# A nanobody against an Aeromonadaceae S24/S26 peptidase domain

An arginine stands on a strand of this target, between an aspartate-bearing loop and a spread of hydrophobic side chains, offering a binder both a charged tip and a long, nonpolar stem. The target is a peptidase S24/S26A/S26B/S26C domain-containing protein from Aeromonadaceae, possibly just one domain of it, and the binder is a 126-residue nanobody. The structures and all effects on binding are computed estimates, plausible but never measured.

Target sequence: MIARYKNVNLEWLATGEGPKYPGDHSVDTAIAVSKDEFDEEYALVDGYHVTVSTGHGAFNGDDTPVMRRLAFRRKWLKYRNFKPEQLKVVFAKGDSMEPTINSGDSLLINLASTRPIDGEIFVVRLGDDLYAKRIQKRWDGAIELLSDNKEYKEQVIPASELDRLAIIGQVVWIGKDVGK

Starting nanobody: QVQLVESGGGLVQPGGSLRLSCAASGSNISTRTMGWYRQAPGKQRELVAHILMFGLTKYADSVKGRFTISRDNAKNTVYLQMNSLKPEDTAVYYCNEERGLGSFFGEPVDGRKDSWGQGTQVTVSS

Predicted complex (target, then binder):
């Protein structure tokens, strides 16, 4: 069984999916590739099945821990000036941010970015619910929460009610499944 | 109305351990930043630890490696495990729930409407 132990599929090594078994000798040294070499090139970002509404929001109060991880190249993270430990992935539900965000899209959130930036997209908590919205600051201290889908009306949070609004983080990357 | 009820304080010898609990009601802690603060006699209240959404944690330098903040979202409860306790850890410990932005344009945090517990006494004495 030493040969089977050495015959790991390269697809399985990269994704943890696909056949692991004999007949693919091209992979038997791939298992010997150290975790340290992968960790030098890639950072894993935790992904949560926390549904972030782009319409009418809901967050299940009994969310489970990390459901899956996405690998991002450290070179790209450095280029974007992102710290991997400050990033999370969540999943969009709804259509209020169409065409920018579609239901089922993965959202990479920078949790270090919690101050509003005009025109940027944020995951916000209003009450107990999470939303993905475009933020606009007003001169009077109010915050406008804008939907990219024109069928939705904007929401205005007055300065006196800003304690009901929290910025979870900035959406900095969107993973879309396109095609069949 | 948000209510935070701390428990688990007491008297302990140096080097000992305590676990504080904070049961929250009236809000869902899973999407909120929860924290522990402490106040020694004659001193200002200081941050001990935060736990953010997604389980990110931050600690005061004086407690790193000794204290661990955690939460159980199903029980709506936050914990502070305190190990290797020192006399300088003696204080009243307060549970905190951060609320919103408070001061949106960089104003002082005095207007922030956080929720606080009544506190639990921790005394570390030989």
């Amino acid at each position: 069984m030493i040969a089977r132990y050495k015959n790991v599929n390269l697809e399985w090594l990269a994704t943890g999916e696909g056949p692991k078994y004999p007949g693919d000798h091209s992979v038997d040294t791939a298992i010997a590739v150290s975790k340290d070499e992968f960790d030098e090139e890639y950072a894993l970002v935790d992904g949560y099945h926390v549904t972030v509404s782009t319409g009418h929001g809901a967050f299940n109060g009994d969310d489970t821990p990390v459901m899956r991880r996405l690998a991002f190249r450290r070179k790209w993270l450095k280029y974007r000036n992102f710290k991997p430990e400050q990033l999370k992935v969540v999943f969009a539900k709804g259509d209020s941010m169409e065409p920018t965000i579609n239901s089922g899209d993965s959202l990479l959130i920078n949790l270090a970015s919690t101050r509003p930036i005009d025109g940027e997209i944020f995951v916000v908590r209003l009450g107990d619910d999470l939303y993905a919205k475009r933020i606009q600051k007003r001169w009077d201290g109010a915050i406008e929460l804008l939907s990219d889908n024109k069928e939705y009306k904007e929401q205005v949070i007055p300065a006196s009610e800003l304690d009901r609004l929290a910025i979870i983080g900035q959406v900095v990357w969107i993973g879309k499944d396109v095609g069949k | 109305q948000v209510q935070l009820v701390e428990s688990g304080g007491g008297l302990v010898q140096p080097g000992g351990s305590l676990r504080l609990s904070c049961a929250a009601s009236g809000s869902n802690i899973s999407t909120r930043t929860m924290g522990w603060y402490r106040q020694a006699p004659g001193k200002q209240r200081e941050l001990v630890a935060h736990i953010l959404m997604f389980g990110l944690t931050k600690y005061a330098d004086s407690v790193k490696g000794r204290f661990t903040i955690s939460r159980d979202n199903a029980k709506n409860t936050v914990y502070l495990q305190m190990n290797s306790l020192k006399p300088e850890d003696t204080a009243v410990y307060y549970c905190n729930e951060e609320r919103g932005l408070g001061s949106f344009f960089g104003e002082p945090v005095d207007g922030r409407k956080d929720s606080w517990g009544q506190g639990t006494q921790v005394t570390v004495s030989s």

Numbering runs sequentially along each chain and follows no antibody scheme. The arginine is the target's R125. The binder's CDR1 meets it through T31 and R32, and R32 also forms a salt bridge with the target's D128. In CDR2, M53 and F54 cover a largely hydrophobic patch, while CDR3 runs past the target's D163, on a short helix. Each variant is made from the baseline, the best design up to that point, and compared with it.

## CDR3 at D163 and CDR1 at D128

If the binder is given G100F, it is predicted to bind far less strongly. The backbone of G100, in CDR3, hydrogen-bonds to the backbone of the target's D163, and with phenylalanine there the complex can no longer be modelled reliably. Such close pairing probably leaves little room for a side chain, or needs a backbone shape that glycine adopts most easily. The baseline stands.

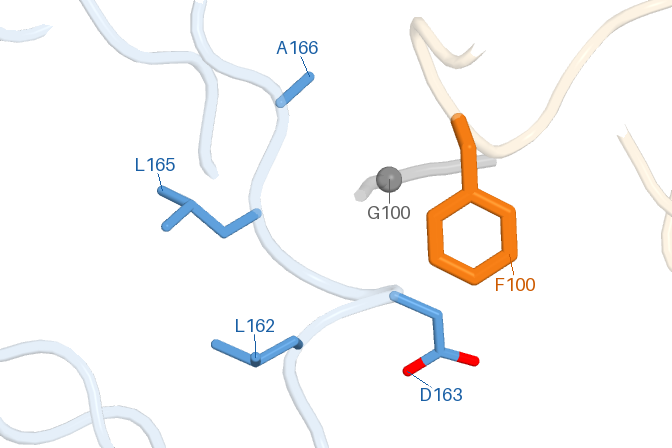
G100F beside the target's L162, D163, L165 and A166, with the old side chain in gray, the new one in orange and target residues in blue. The close-ups each come from a single predicted structure, whose polar contacts are dashed; the text counts only contacts that most of the models share.

Here N28Q/L56I is examined, and predicted binding is essentially unaffected. In CDR1, N28 only grazes the target's D128, whereas Q28 rests against it and makes a hydrogen bond involving the backbone. In CDR2, L56 lies on the target's L111, but I56 merely brushes L111 and K88. A gain and a loss may cancel, or neither may matter much. Neither substitution is kept.

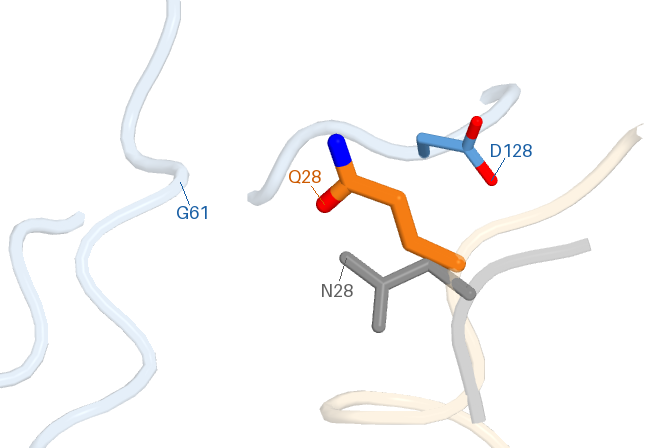
N28Q with the target's G61 and D128.

The N28D variant performs worse than the baseline in prediction. D28 comes closer to the target's D128 than asparagine does, which brings negative charges together, a likely cost. In CDR3, the binder's F105 also moves from the target's K137 to A112. Asparagine stays for now.

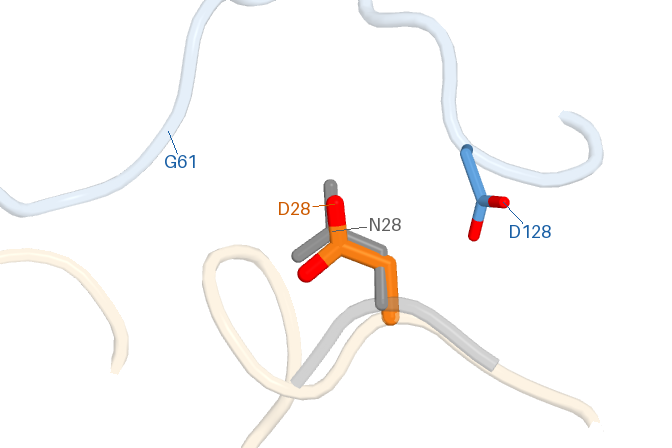
N28D with the target's G61 and D128.

Set against the baseline, N28I is computed to be better. Isoleucine turns the glancing contact with the target's D128 into a firm one without adding a negative charge. Meanwhile the binder's R99 settles against the target's D163, and F105 leaves K137. Since glutamine and aspartate also reach D128, contact alone is not enough, and the branched, nonpolar side chain may fit or steady the loop better. N28I enters the baseline.

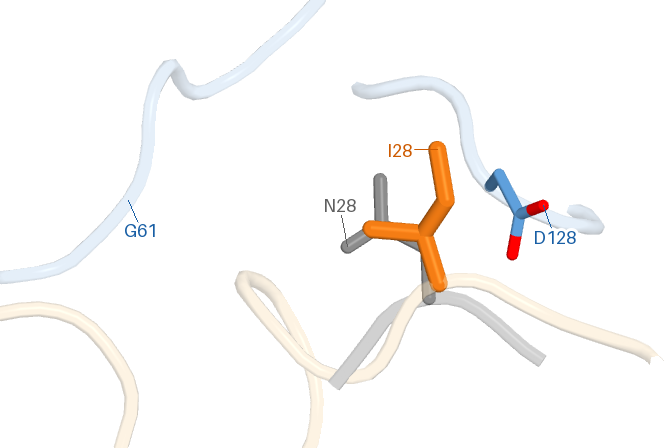
N28I with the target's G61 and D128.

## The hydrophobic patch and the loop margins

With M53Y, the binder is expected to hold the target much less strongly. M53, in CDR2, lies among the target's V50, L130 and I168, and the tyrosine variant yields no dependable binding arrangement. Methionine is slender and can bend to follow an uneven hydrophobic surface, which a rigid ring with a polar hydroxyl presumably cannot. Methionine is retained.

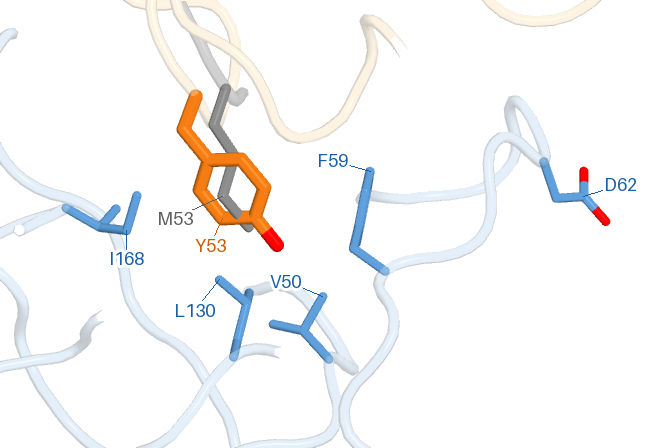
M53Y with the target's V50, F59, D62, L130 and I168.

The next substitution, G102S, leaves predicted binding about where it is. Glycine and serine alike only skim the target's T114. This CDR3 position appears to have room for a small side chain but no partner for its hydroxyl, and the baseline is unchanged.

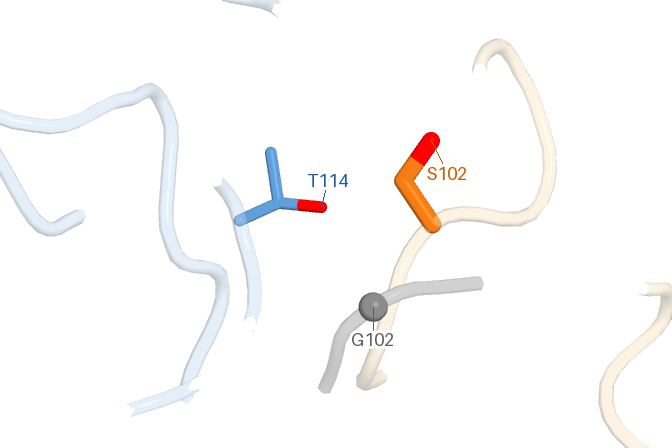
G102S with the target's T114.

Against the target, the modelled S27G variant outperforms the baseline. The contacts do not explain this, since position 27 of CDR1 has only a marginal contact with the target's D128 both before and after. Glycine may let the loop turn more easily just ahead of I28. S27G is carried forward.

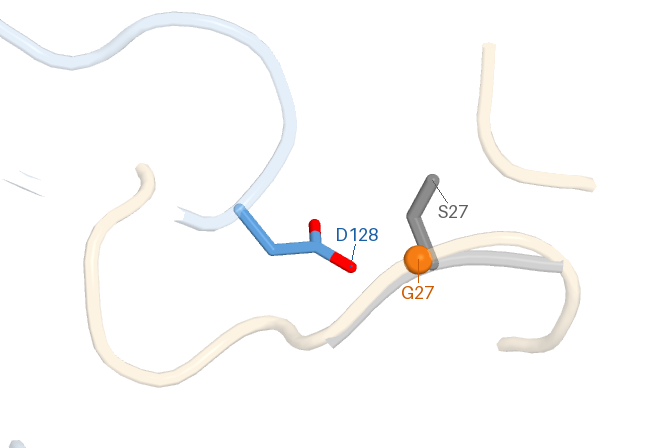
S27G with the target's D128.

For F54W/G100E, the computed comparison with the baseline comes out far worse. F54 has a broad seat on the target's Y48, F59, K88, V90 and L111, and G100 pairs with the backbone of D163, but the variant has no trustworthy pose. Tryptophan may be too large for that seat, and glutamate adds bulk and negative charge beside an aspartate. As G100F alone is similarly damaging, position 100 could account for the whole loss, so the effect of F54W remains unknown. Both are dropped.

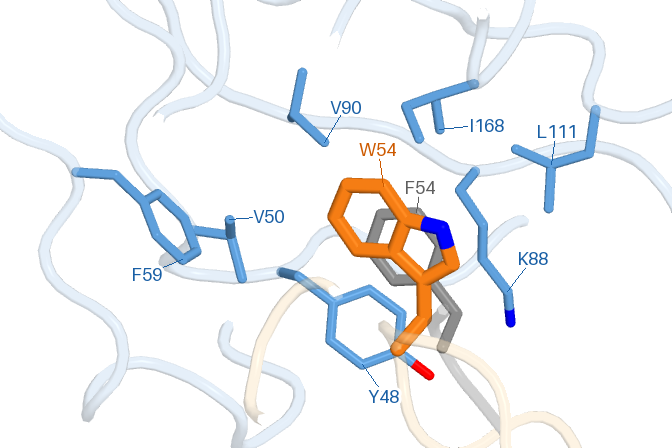
F54W with the target's Y48, V50, F59, K88, V90, L111 and I168.

## CDR1 around R125, and the tip of CDR3

If the binder carries R32L, its predicted binding is far weaker. R32 lies against the target's R125, hydrogen-bonds to the backbone of G127 and forms the salt bridge with D128. With leucine, no convincing complex emerges. The neighboring positive charges might look like a flaw, but arginines can stack when an acidic group is close by. Leucine removes any repulsion at the price of the polar contacts, which appear to matter much more. R32 stays.

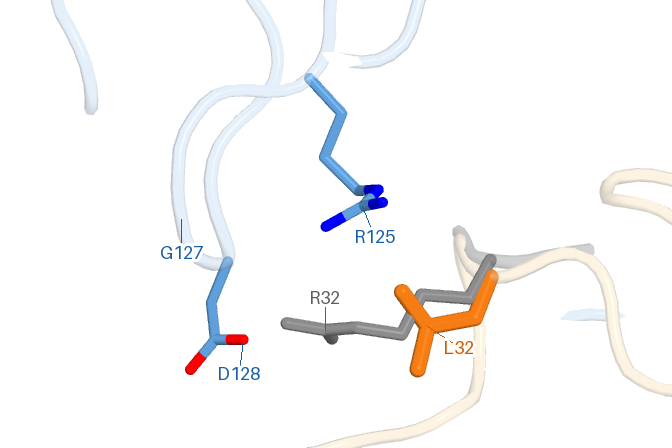
R32L with the target's R125, G127 and D128.

When T31I/F105Y is examined, modelled binding is enhanced. T31 makes a backbone hydrogen bond with the target's R125 and leans on L130. I31 preserves that bond and lies against R125 and D128 instead, plausibly covering the arginine's nonpolar stem. Position 105 has no persistent target contact as either phenylalanine or tyrosine, and the binder's M53 loses a contact with the target's F59. The contacts point toward T31I, but neither substitution is tested alone. Both join the baseline.

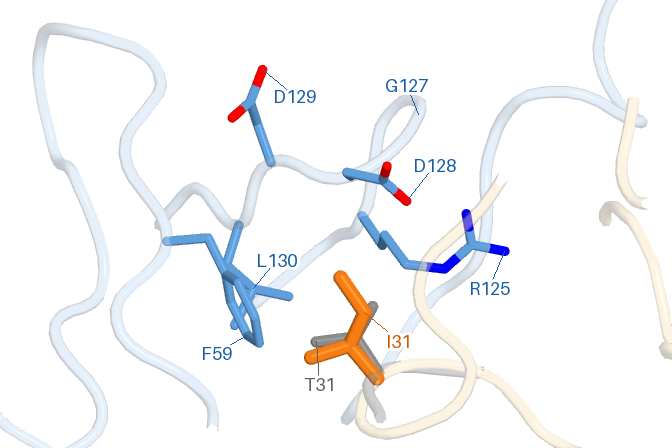
T31I with the target's F59, R125, G127, D128, D129 and L130.

The G27K/Y105H variant is predicted to fall short of the baseline. K27 remains at the fringe of the target's D128, with no salt bridge despite the opposite charges. H105 comes into faint contact with the target's R115, where Y105 has no steady partner. These small differences hardly explain the loss. Giving up glycine's flexibility would fit the S27G result, though histidine may contribute. G27 and Y105 remain.

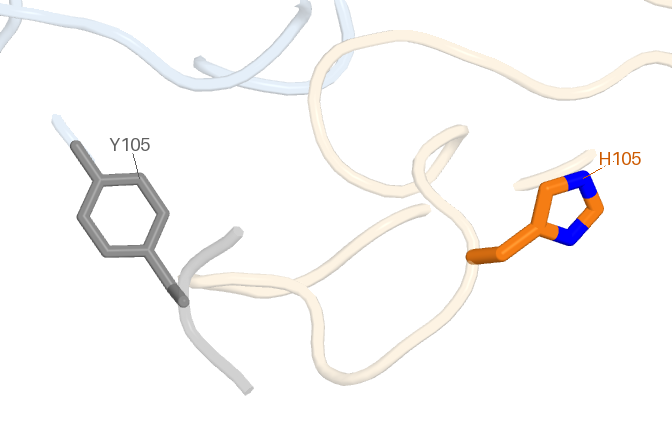
Y105H, with the old binder laid onto the new pose and no target residue near enough to be drawn.

## The packing and backbone of the CDR loops

Relative to the baseline, M53L is computed to be worse. Methionine sits snugly against the target's V50, L130 and I168, while leucine loses V50 and only just reaches L130 and I168. Together with M53Y, this suggests that hydrophobicity is insufficient here and that the surface favors a long, flexible, unbranched chain. M53 is kept.

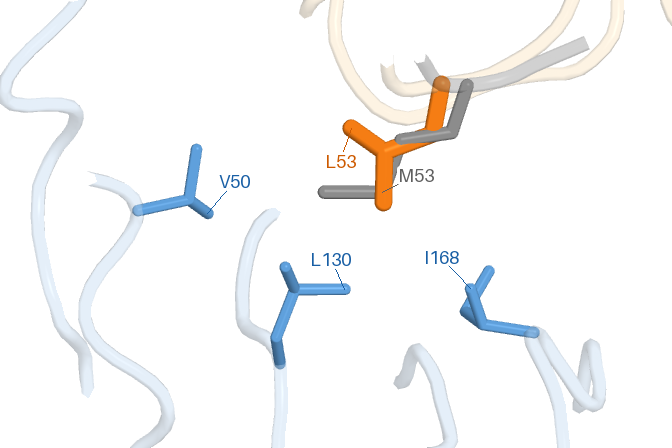
M53L with the target's V50, L130 and I168.

Given E97W, the binder is expected to bind less strongly. E97, in CDR3, lies just within reach of the target's R125, and tryptophan finds no lasting contact. The rest of the loop shifts: L101 gains contact with the target's L162 and a backbone hydrogen bond with L165, while K113 loses D163. Removing a negative charge near R125, or disturbing the base of the loop, may outweigh those gains. The substitution is discarded.

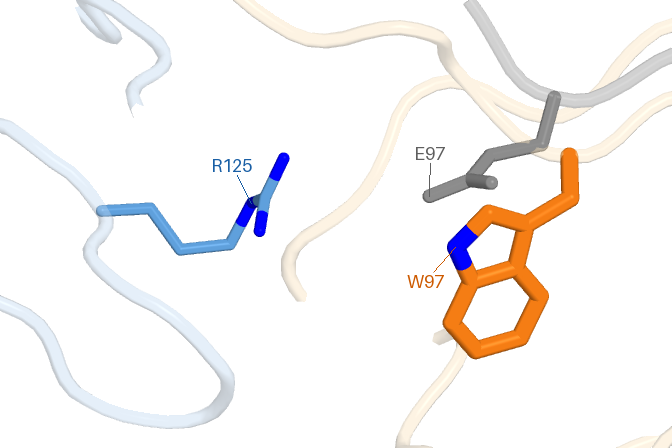
E97W with the target's R125.

Under L101I/F104V, predicted binding is about unchanged. L101 rests on the target's I167, whereas I101 spreads over P116, I143, L162, L165 and I167. Position 104 has no consistent contact with either side chain. The wider hydrophobic footprint brings no net benefit, though the change to valine could mask one. The baseline keeps L101 and F104.

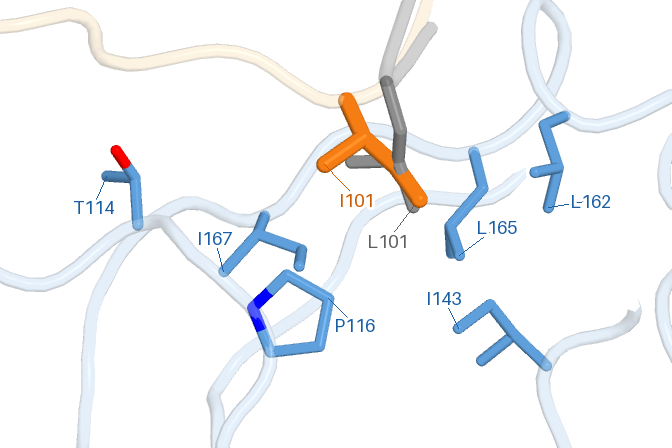
L101I with the target's T114, P116, I143, L162, L165 and I167.

In prediction, the I28L/G100Q variant performs far worse than the baseline. L28 keeps both the close contact and the backbone hydrogen bond that I28 by now makes with the target's D128. Q100, however, loses the backbone pairing with D163 and finds no replacement. New contacts from the binder's L56 to the target's K88, and from R99 to the backbone of D163, do not make up the difference. Position 100 is the likelier cause, since every variant that replaces this glycine fares very poorly. Neither substitution is adopted.

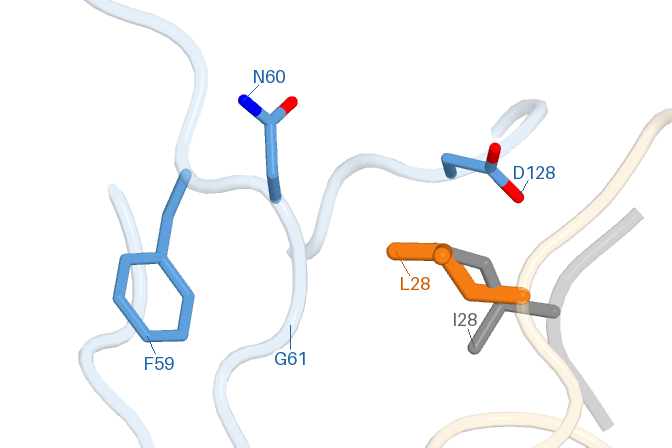
I28L with the target's F59, N60, G61 and D128.

Measured against the baseline by computation, L52A comes out better. Position 52, in CDR2, makes no sustained target contact as leucine or alanine, and the one new contact is distant, between the binder's Y105 and the target's Q86. Any benefit is probably indirect, perhaps from giving neighboring loops room to settle. L52A is carried forward.

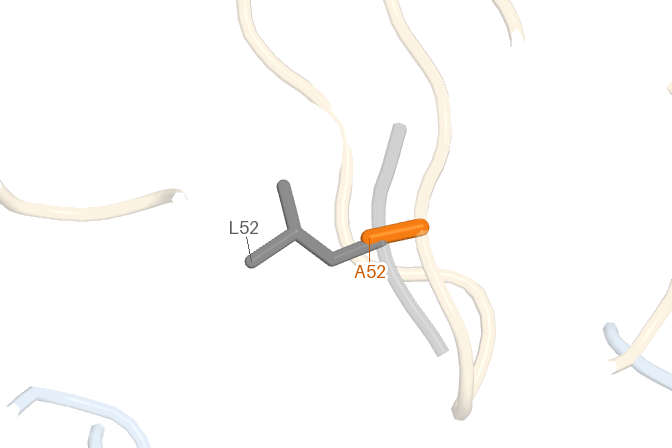
L52A, with no target residue close enough to be drawn.

## The assembled interface

The best design overall carries S27G/N28I/T31I/L52A/F105Y. It is predicted to bind far better than the starting nanobody, and its interface is modelled with confidence.

Final nanobody: QVQLVESGGGLVQPGGSLRLSCAASGGIISIRTMGWYRQAPGKQRELVAHIAMFGLTKYADSVKGRFTISRDNAKNTVYLQMNSLKPEDTAVYYCNEERGLGSFYGEPVDGRKDSWGQGTQVTVSS

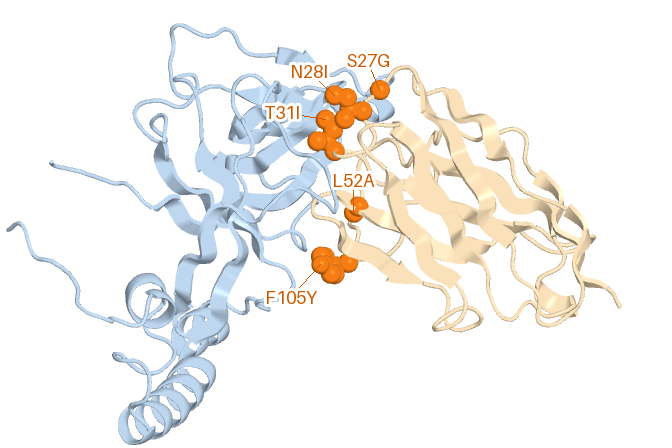
The whole final complex, with the target in pale blue, the binder in pale orange and the side chains that differ from the start as orange spheres.

The predictions favor a binder that holds three parts of this target. At the target's R125, G127 and D128, they favor arginine at binder position 32 for its salt bridge and hydrogen bond, with isoleucine at 28 and probably at 31. On the hydrophobic patch, they favor flexible methionine at 53 against V50, F59 and I168, beside F54, which covers Y48, K88, V90 and L111. At the target's D163, they favor glycine at 100 for backbone pairing, flanked by the salt bridge of R99 and an aliphatic residue at 101 facing L165 and I167.

Around these anchors, glycine at 27 and alanine at 52 are preferred, apparently for indirect reasons, while Y105 lies against the target's Q86, L111 and A112 and the framework's R71 pairs with the target's D62. The predictions argue against a sizable side chain at 100, aspartate at 28, tyrosine or leucine at 53, tryptophan at 97, and trading the arginine at 32 for a hydrophobic residue.